# Designing a minibinder for coenzyme PQQ synthesis protein D

The target is bacterial coenzyme PQQ synthesis protein D.

Target sequence: MSSEKKEIYRDRKFRRREGVFSEELEGEIILFDSRTKNTYVLNQIAGVIWDLCDGENTPAQISLEISSALKVDSEVVLNDVLNTIEYMLEKGLVEVE

Starting minibinder: MSERVRKRLEELKRGGGDRLRLEPIVEEADPDVDPEEILEGFREHMEELVEEIPDEEEKEERREKVEKELEALERLIEEAERAAQ

This is the structural model for those sequences.
Amino acid sequence: MSSEKKEIYRDRKFRRREGVFSEELEGEIILFDSRTKNTYVLNQIAGVIWDLCDGENTPAQISLEISSALKVDSEVVLNDVLNTIEYMLEKGLVEVE
Amino acid sequence: MSERVRKRLEELKRGGGDRLRLEPIVEEADPDVDPEEILEGFREHMEELVEEIPDEEEKEERREKVEKELEALERLIEEAERAAQ
């Protein structure tokens, strides 16, 4: 994700699209997109990002929650969060609020 | 913050914070693969993991949990297929 896109998206709210169904399986999240019929498997940390895409959280807020809880560098986490959300946006799994 | 998110973060913290476990990963399955085939693959994989648990009491608890999760996933797939257009 380019630096310009990161600045645009870091303070936008994202939410899971209604046609994407999810279930947890042993700490991972299974997504089924009923529109595209695609299936996705998210590891634990991607699942946290997915869960926090609730229409109320921005990538900056998601990054702070994760970095505070896990005591890791917030800049590294923010970059990972933004890349993950961009991927999910590209696949139609989340929407900009 | 939902209780589910907080619980997930606590489990990640207990896992020691290995770089591999903290990198977000999203894998897309082949869209030509039938969702029921995906479910069966998960079932086989999870049963293998459970069988490797040495403690018999823990193994049985985990087996019951996994079975409930797989049943929930099966119902989800059926619901999602009905919703598909």

Every structure and binding outcome here is a computational prediction, and none comes from an experiment.

## The helices and loops

What happens when the binder's leucine 73 is mutated to arginine? Predicted binding is reduced. In the starting design, our first baseline, this third-helix leucine rests against the target's Glu23 and Ile30, whereas the mutant cannot be placed reliably. A long, charged side chain probably suits the greasy surface of Ile30 poorly, even with a glutamate nearby. Leu73 stays.

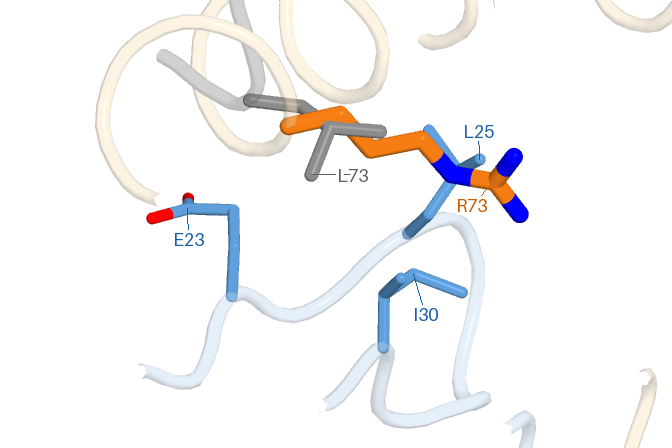
Leucine 73 to arginine, overlaid on the baseline pose near target Glu23, Leu25 and Ile30, with the old side chain gray, the new one orange and target residues blue. In every panel, a dashed line is a polar contact in that particular model; a bond that most other predictions lack is treated as absent in the text.

How does the binder fare with glutamate 11 to glutamine, glutamate 28 to tyrosine and alanine 72 to glutamate together? Predicted binding is greatly reduced. In the baseline, Glu11 hydrogen-bonds to the target's Gln44, and Ala72 touches the target's Glu23. The binder's loop residue Glu28 hydrogen-bonds to target Asn38, leans on Tyr40 and forms a salt bridge with Lys91. The mutant has no dependable docked structure. Losing that bridge or putting an acid beside target Glu23 could hurt, but the effects cannot be separated. All three mutations are dropped.

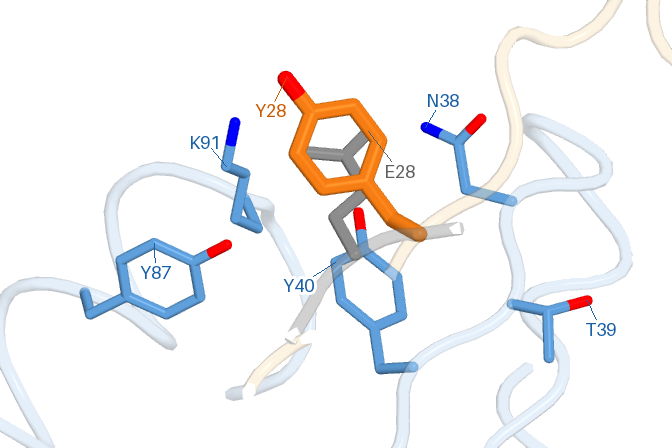
Glutamate 28 to tyrosine, with target Asn38, Tyr40 and Lys91.

What about glutamate 23 to arginine, in the loop before the binder's strand? This improves predicted binding. Both residues hydrogen-bond to the target's Asn43 through the backbone, so the contacts do not explain the gain. One possibility is that a positive charge better complements this acidic target. The mutant becomes the baseline.

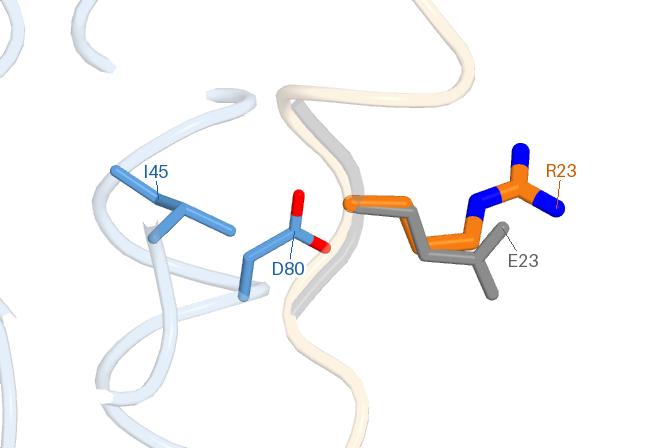
Glutamate 23 to arginine, with target Ile45 and Asp80.

What comes of combining arginine 8 to leucine, leucine 73 to phenylalanine and alanine 80 to arginine? The combination reduces predicted binding. In the first helix, Leu8 keeps contact with target Val48 and reaches Gly27, but loses the arginine's contact with Ile29 and its salt bridges to Glu24 and Asp51. Phe73 adds target Phe32 to its Ile30 contact, while Arg80 keeps Phe32 but loses Phe21. The binder's Glu69, Ala72 and Ala83 also lose contacts, suggesting that bulkier residues unseat the third helix. No single mutation can be blamed, and none is kept.

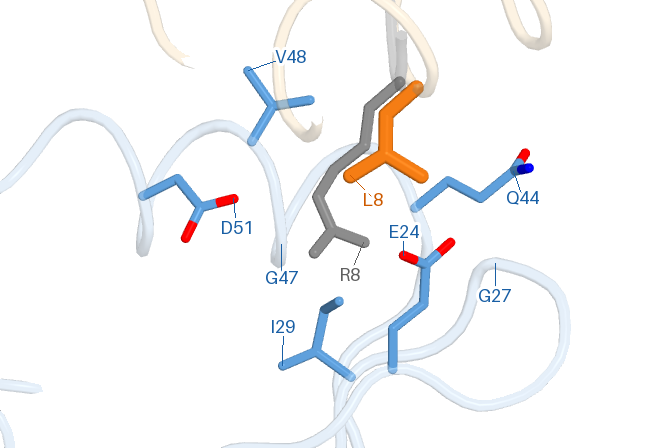
Arginine 8 to leucine, with target Glu24, Gly27, Val48 and Asp51.

## The strand and its approach

Just before the strand, what does proline 24 to isoleucine do? Predicted binding is sharply reduced. The proline nestles among the target's Ile45, Ala46, Ile49, Asp80 and Thr84, and with isoleucine the binding mode becomes uncertain. Since isoleucine is also hydrophobic, the proline's compact ring and backbone restraint may be what count. Pro24 remains.

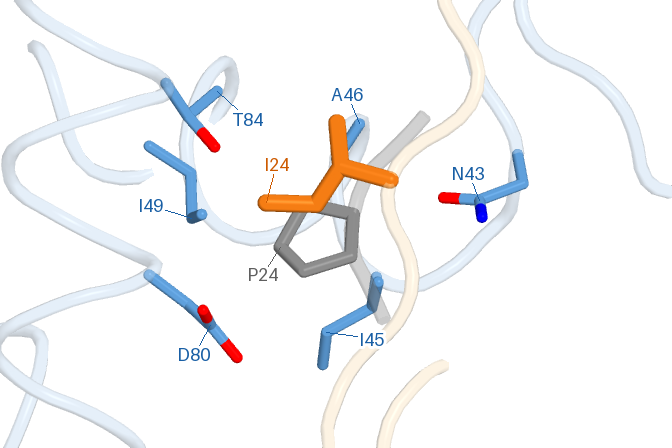
Proline 24 to isoleucine, with target Ile45, Ala46, Ile49, Asp80 and Thr84.

Within the strand, how does valine 26 to alanine fare? Predicted binding is heavily reduced. Valine lies against the target's Tyr40, Leu42 and Tyr87, while the mutant yields no trustworthy pose. Alanine offers less hydrophobic surface, though without a pose the cause is unsettled. The baseline keeps its valine.

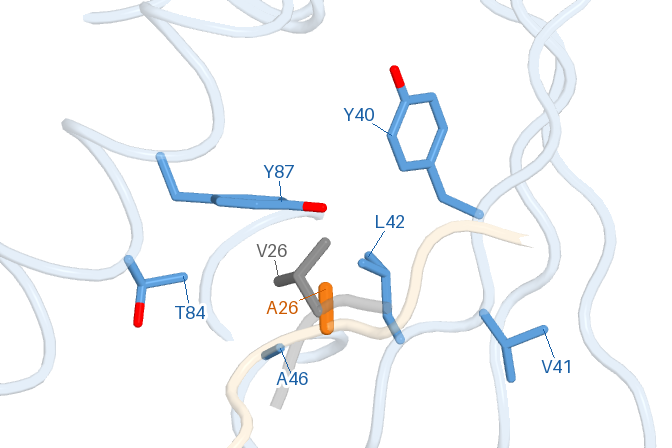
Valine 26 to alanine, with target Tyr40, Leu42 and Tyr87.

## The third helix and the strand region

What if glutamate 69, in the third helix, becomes lysine? Predicted binding is improved. The glutamate touched target Leu25 and hydrogen-bonded to the backbone of Glu26, but sat close to that residue's negative charge. Lysine keeps Leu25, adds Ile30 and forms a salt bridge with the target's Glu28. Replacing repulsion with attraction plausibly explains the gain. Other contacts rearrange too, with the binder's Ile38 moving from target Thr39 to Phe32 and Lys37. Lys69 joins the baseline.

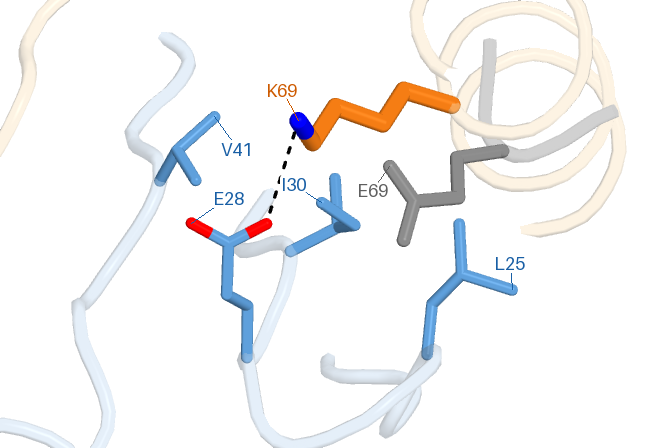
Glutamate 69 to lysine, with the old binder overlaid on the new pose and target Leu25, Glu28, Ile30 and Val41.

Does leucine 22 to proline make a difference? Predicted binding is essentially unchanged. This loop leucine only grazes the target's Ile45, Leu70, Val72 and Asp80. Proline settles more firmly against Ile45 and Asp80, but the closer fit brings no clear benefit, and Leu22 is retained.

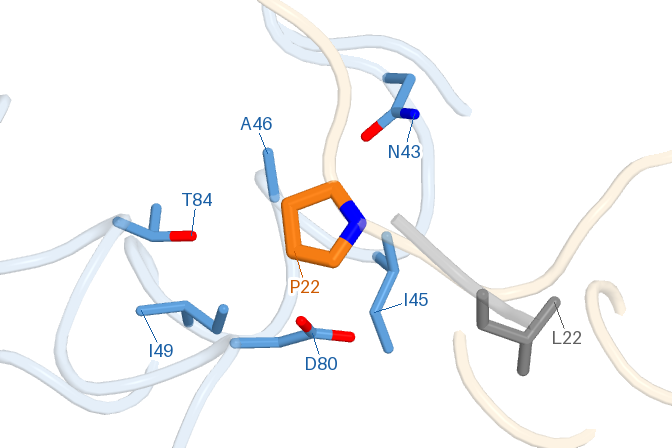
Leucine 22 to proline, with the old binder overlaid on the new pose and target Ile45 and Asp80.

And valine 26 to glycine? The result is improved predicted binding. Valine's contacts with target Leu42 and Tyr87 give way to glycine's faint brush with Thr39, Tyr40 and Val41, while the binder's Lys69 gains contact with Val41. Given alanine's result, smaller is not simply better. Glycine's flexibility may let the strand settle differently, or the baseline, now carrying Lys69, may have different needs. Gly26 is carried forward.

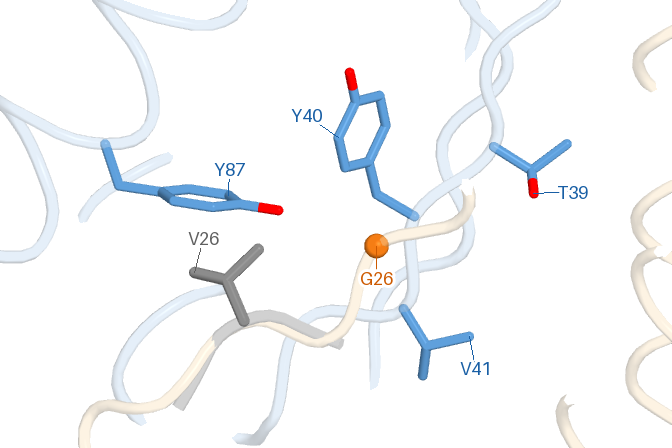
Valine 26 to glycine, with the old binder overlaid on the new pose and target Thr39, Tyr40, Val41 and Tyr87.

## The first helix and the loops around the strand

In the first helix, what is the effect of lysine 7 to arginine? Predicted binding stays about the same. Lysine has no lasting partner on the target, whereas arginine forms a salt bridge with Glu24. The binder's Leu22 also gains contact with target Leu42 and Tyr87. Exposed salt bridges compete with water, which may be why this one adds little. The mutation is set aside.

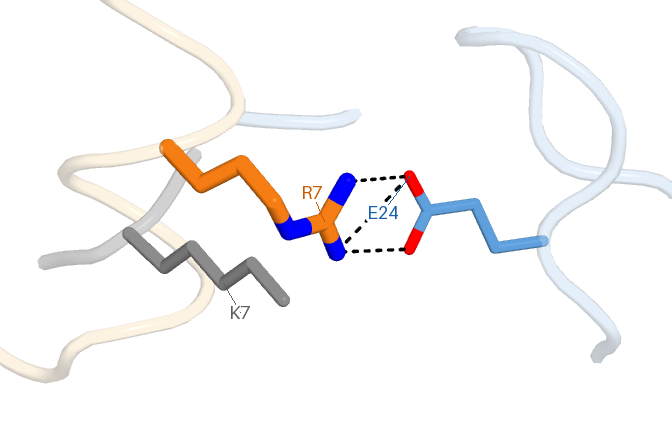
Lysine 7 to arginine, with target Glu24.

After the strand, does proline 31 to glutamate matter? It leaves predicted binding practically unchanged. The proline skims the target's Arg35, Thr36 and Lys37, and glutamate makes no persistent contact despite those positive charges. A nearby opposite charge does not guarantee a salt bridge. Pro31 stays.

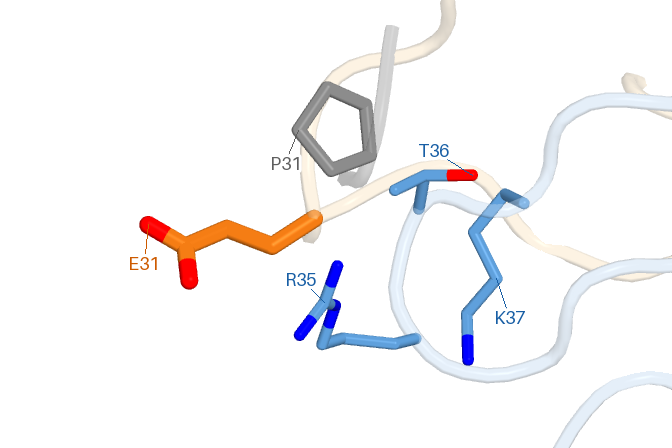
Proline 31 to glutamate, with target Arg35, Thr36 and Lys37.

What follows from arginine 8 to tyrosine, arginine 21 to histidine and glutamate 27 to valine? Together they improve predicted binding. Arg8 had salt bridges to target Glu24 and Asp51, a hydrogen bond to the Gly27 backbone and contact with Ile29, while Tyr8 has no regular partner. His21 preserves a backbone hydrogen bond to target Asn43, and Val27 preserves backbone pairing with Thr39. The binder's Arg19 gains a salt bridge to target Asp80. That bridge or valine's preference for strands may help, but no mutation can be credited alone. All three enter the baseline.

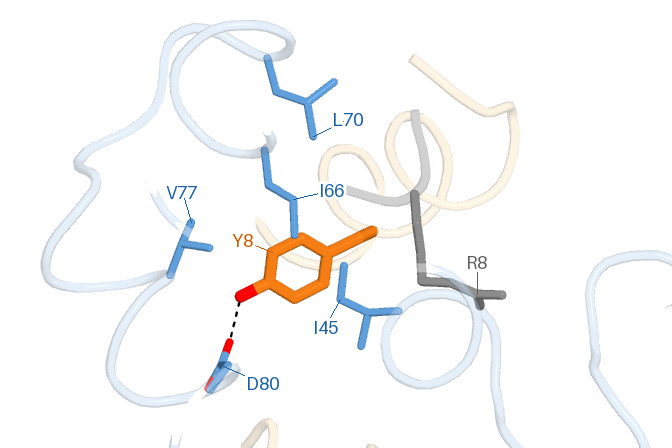
Arginine 8 to tyrosine, with the old binder overlaid on the new pose and target Ile45, Ile66 and Leu70.

## The faces of the third and first helices

How does the binder respond to lysine 69 to asparagine? Predicted binding is greatly reduced. Asparagine keeps target Leu25 but loses Ile30, Val41 and the salt bridge to Glu28. Elsewhere, the first helix gains some packing, but the binder's Arg4 loses its bridge to target Glu24 and His21 loses its bond to Asn43. Merely removing the original negative charge seems insufficient, so lysine's reach and positive tip probably both matter. Lys69 is kept.

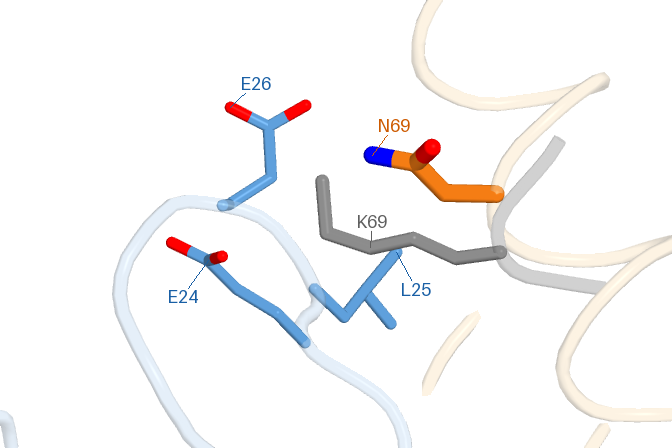
Lysine 69 to asparagine, with the old binder overlaid on the new pose and target Glu24, Leu25 and Glu26.

What about leucine 73 to isoleucine? Predicted binding is effectively unchanged. Leucine now touches the target's Phe32 and Thr39, and isoleucine trades Phe32 for Ile30. The binder's Lys13 gains contact with target Ala69, and Arg19 loses its bridge to Asp80, which suggests that bridge is dispensable. Unlike arginine, a similar-sized hydrophobic residue appears to fit here. The baseline retains leucine.

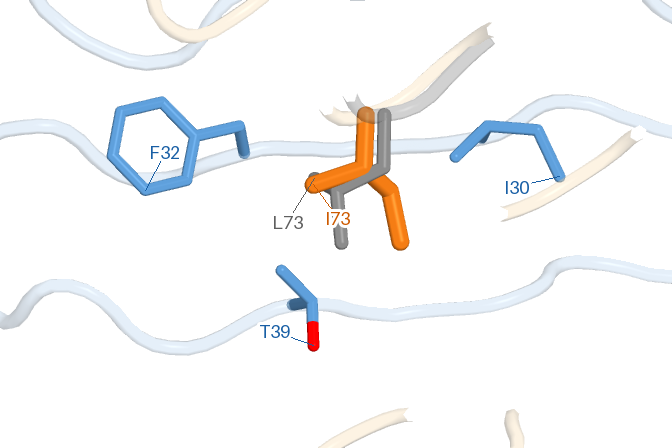
Leucine 73 to isoleucine, with target Ile30, Phe32 and Thr39.

Does glutamate 11 to aspartate change anything? Predicted binding holds roughly level. Neither residue engages the target consistently in this pose, so shortening the side chain presumably has little to disturb. Glu11 remains.

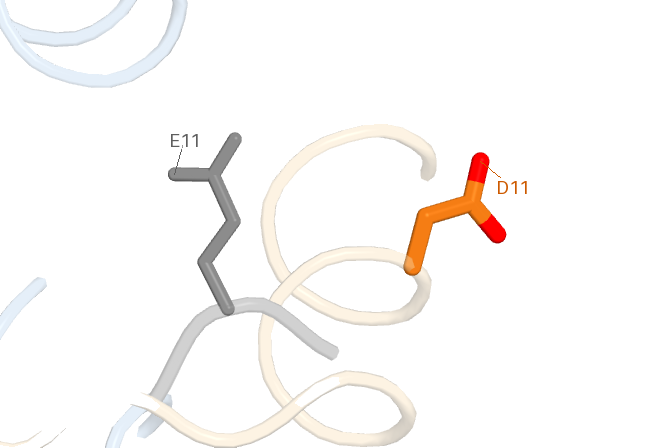
Glutamate 11 to aspartate, with the old binder overlaid on the new pose and no target residue close enough to draw.

What happens with leucine 9 to lysine? Again, predicted binding is about unchanged. Lysine preserves leucine's contact with target Leu70 and adds a hydrogen bond to its backbone. The binder's Tyr8 gains target Ile66 and Leu70, and Leu12 gains Val72. Lysine's hydrocarbon stem may stand in for leucine, but the extra contacts bring no clear advantage, and the mutation is not adopted.

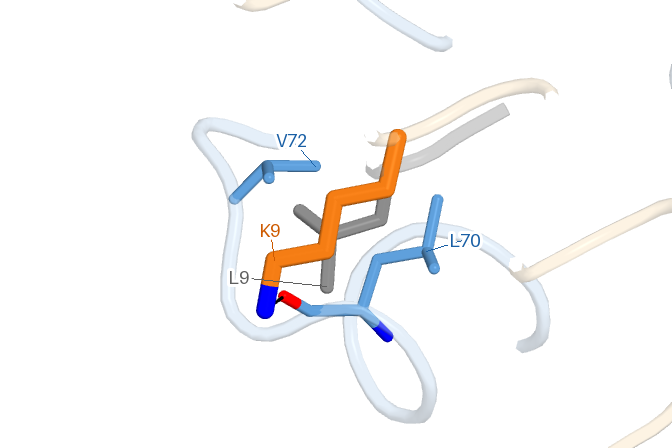
Leucine 9 to lysine, with target Leu70 and Val72.

## What this target wants

The best design carries Tyr8, His21, Arg23, Gly26, Val27 and Lys69. Its predicted binding is greatly improved over the start, and its interface is modelled with confidence.

Final sequence: MSERVRKYLEELKRGGGDRLHLRPIGVEADPDVDPEEILEGFREHMEELVEEIPDEEEKEERREKVEKKLEALERLIEEAERAAQ

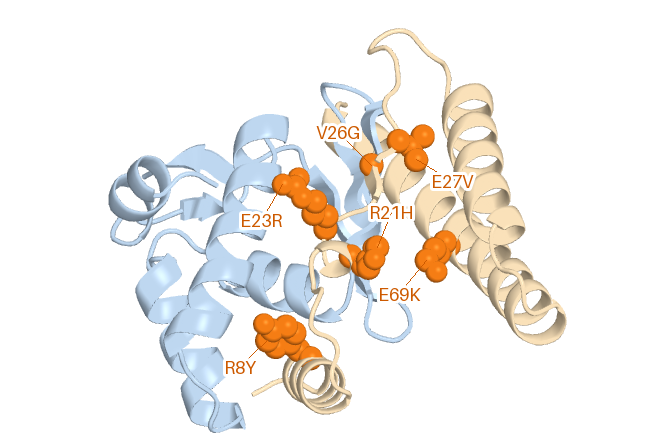
The final complex, with the target pale blue, the binder pale orange and side chains that differ from the start as orange spheres.

The predictions favor a binder strand paired with the target's edge, with Ile25 and Val27 bonding through their backbones to target Val41 and Thr39. Around that pairing they favor proline at binder position 24, now against target Leu42 and Tyr87, arginine over glutamate at 23, and glycine at 26, at least alongside Lys69. The binder's Glu28 retains its salt bridge to target Lys91, though its importance was never tested alone.

On the third helix, the clearest preference is a long, positive side chain at 69, lying across target Leu25, Ile30 and Val41 and pairing with the target's Glu28. Position 73 suits leucine or isoleucine. The binder's Leu76, Ile77, Ala80 and Ala83 cover the aromatic patch at target Phe21 and Phe32, while Lys68 and Arg75 meet the target's Glu26 and Glu23.

The predictions argue against glutamate or asparagine at binder position 69, arginine at 73, isoleucine at 24 and, in the setting tested, alanine at 26. The substitutions tried singly at 7, 9, 11, 22 and 31 make little predicted difference, even when they add contacts.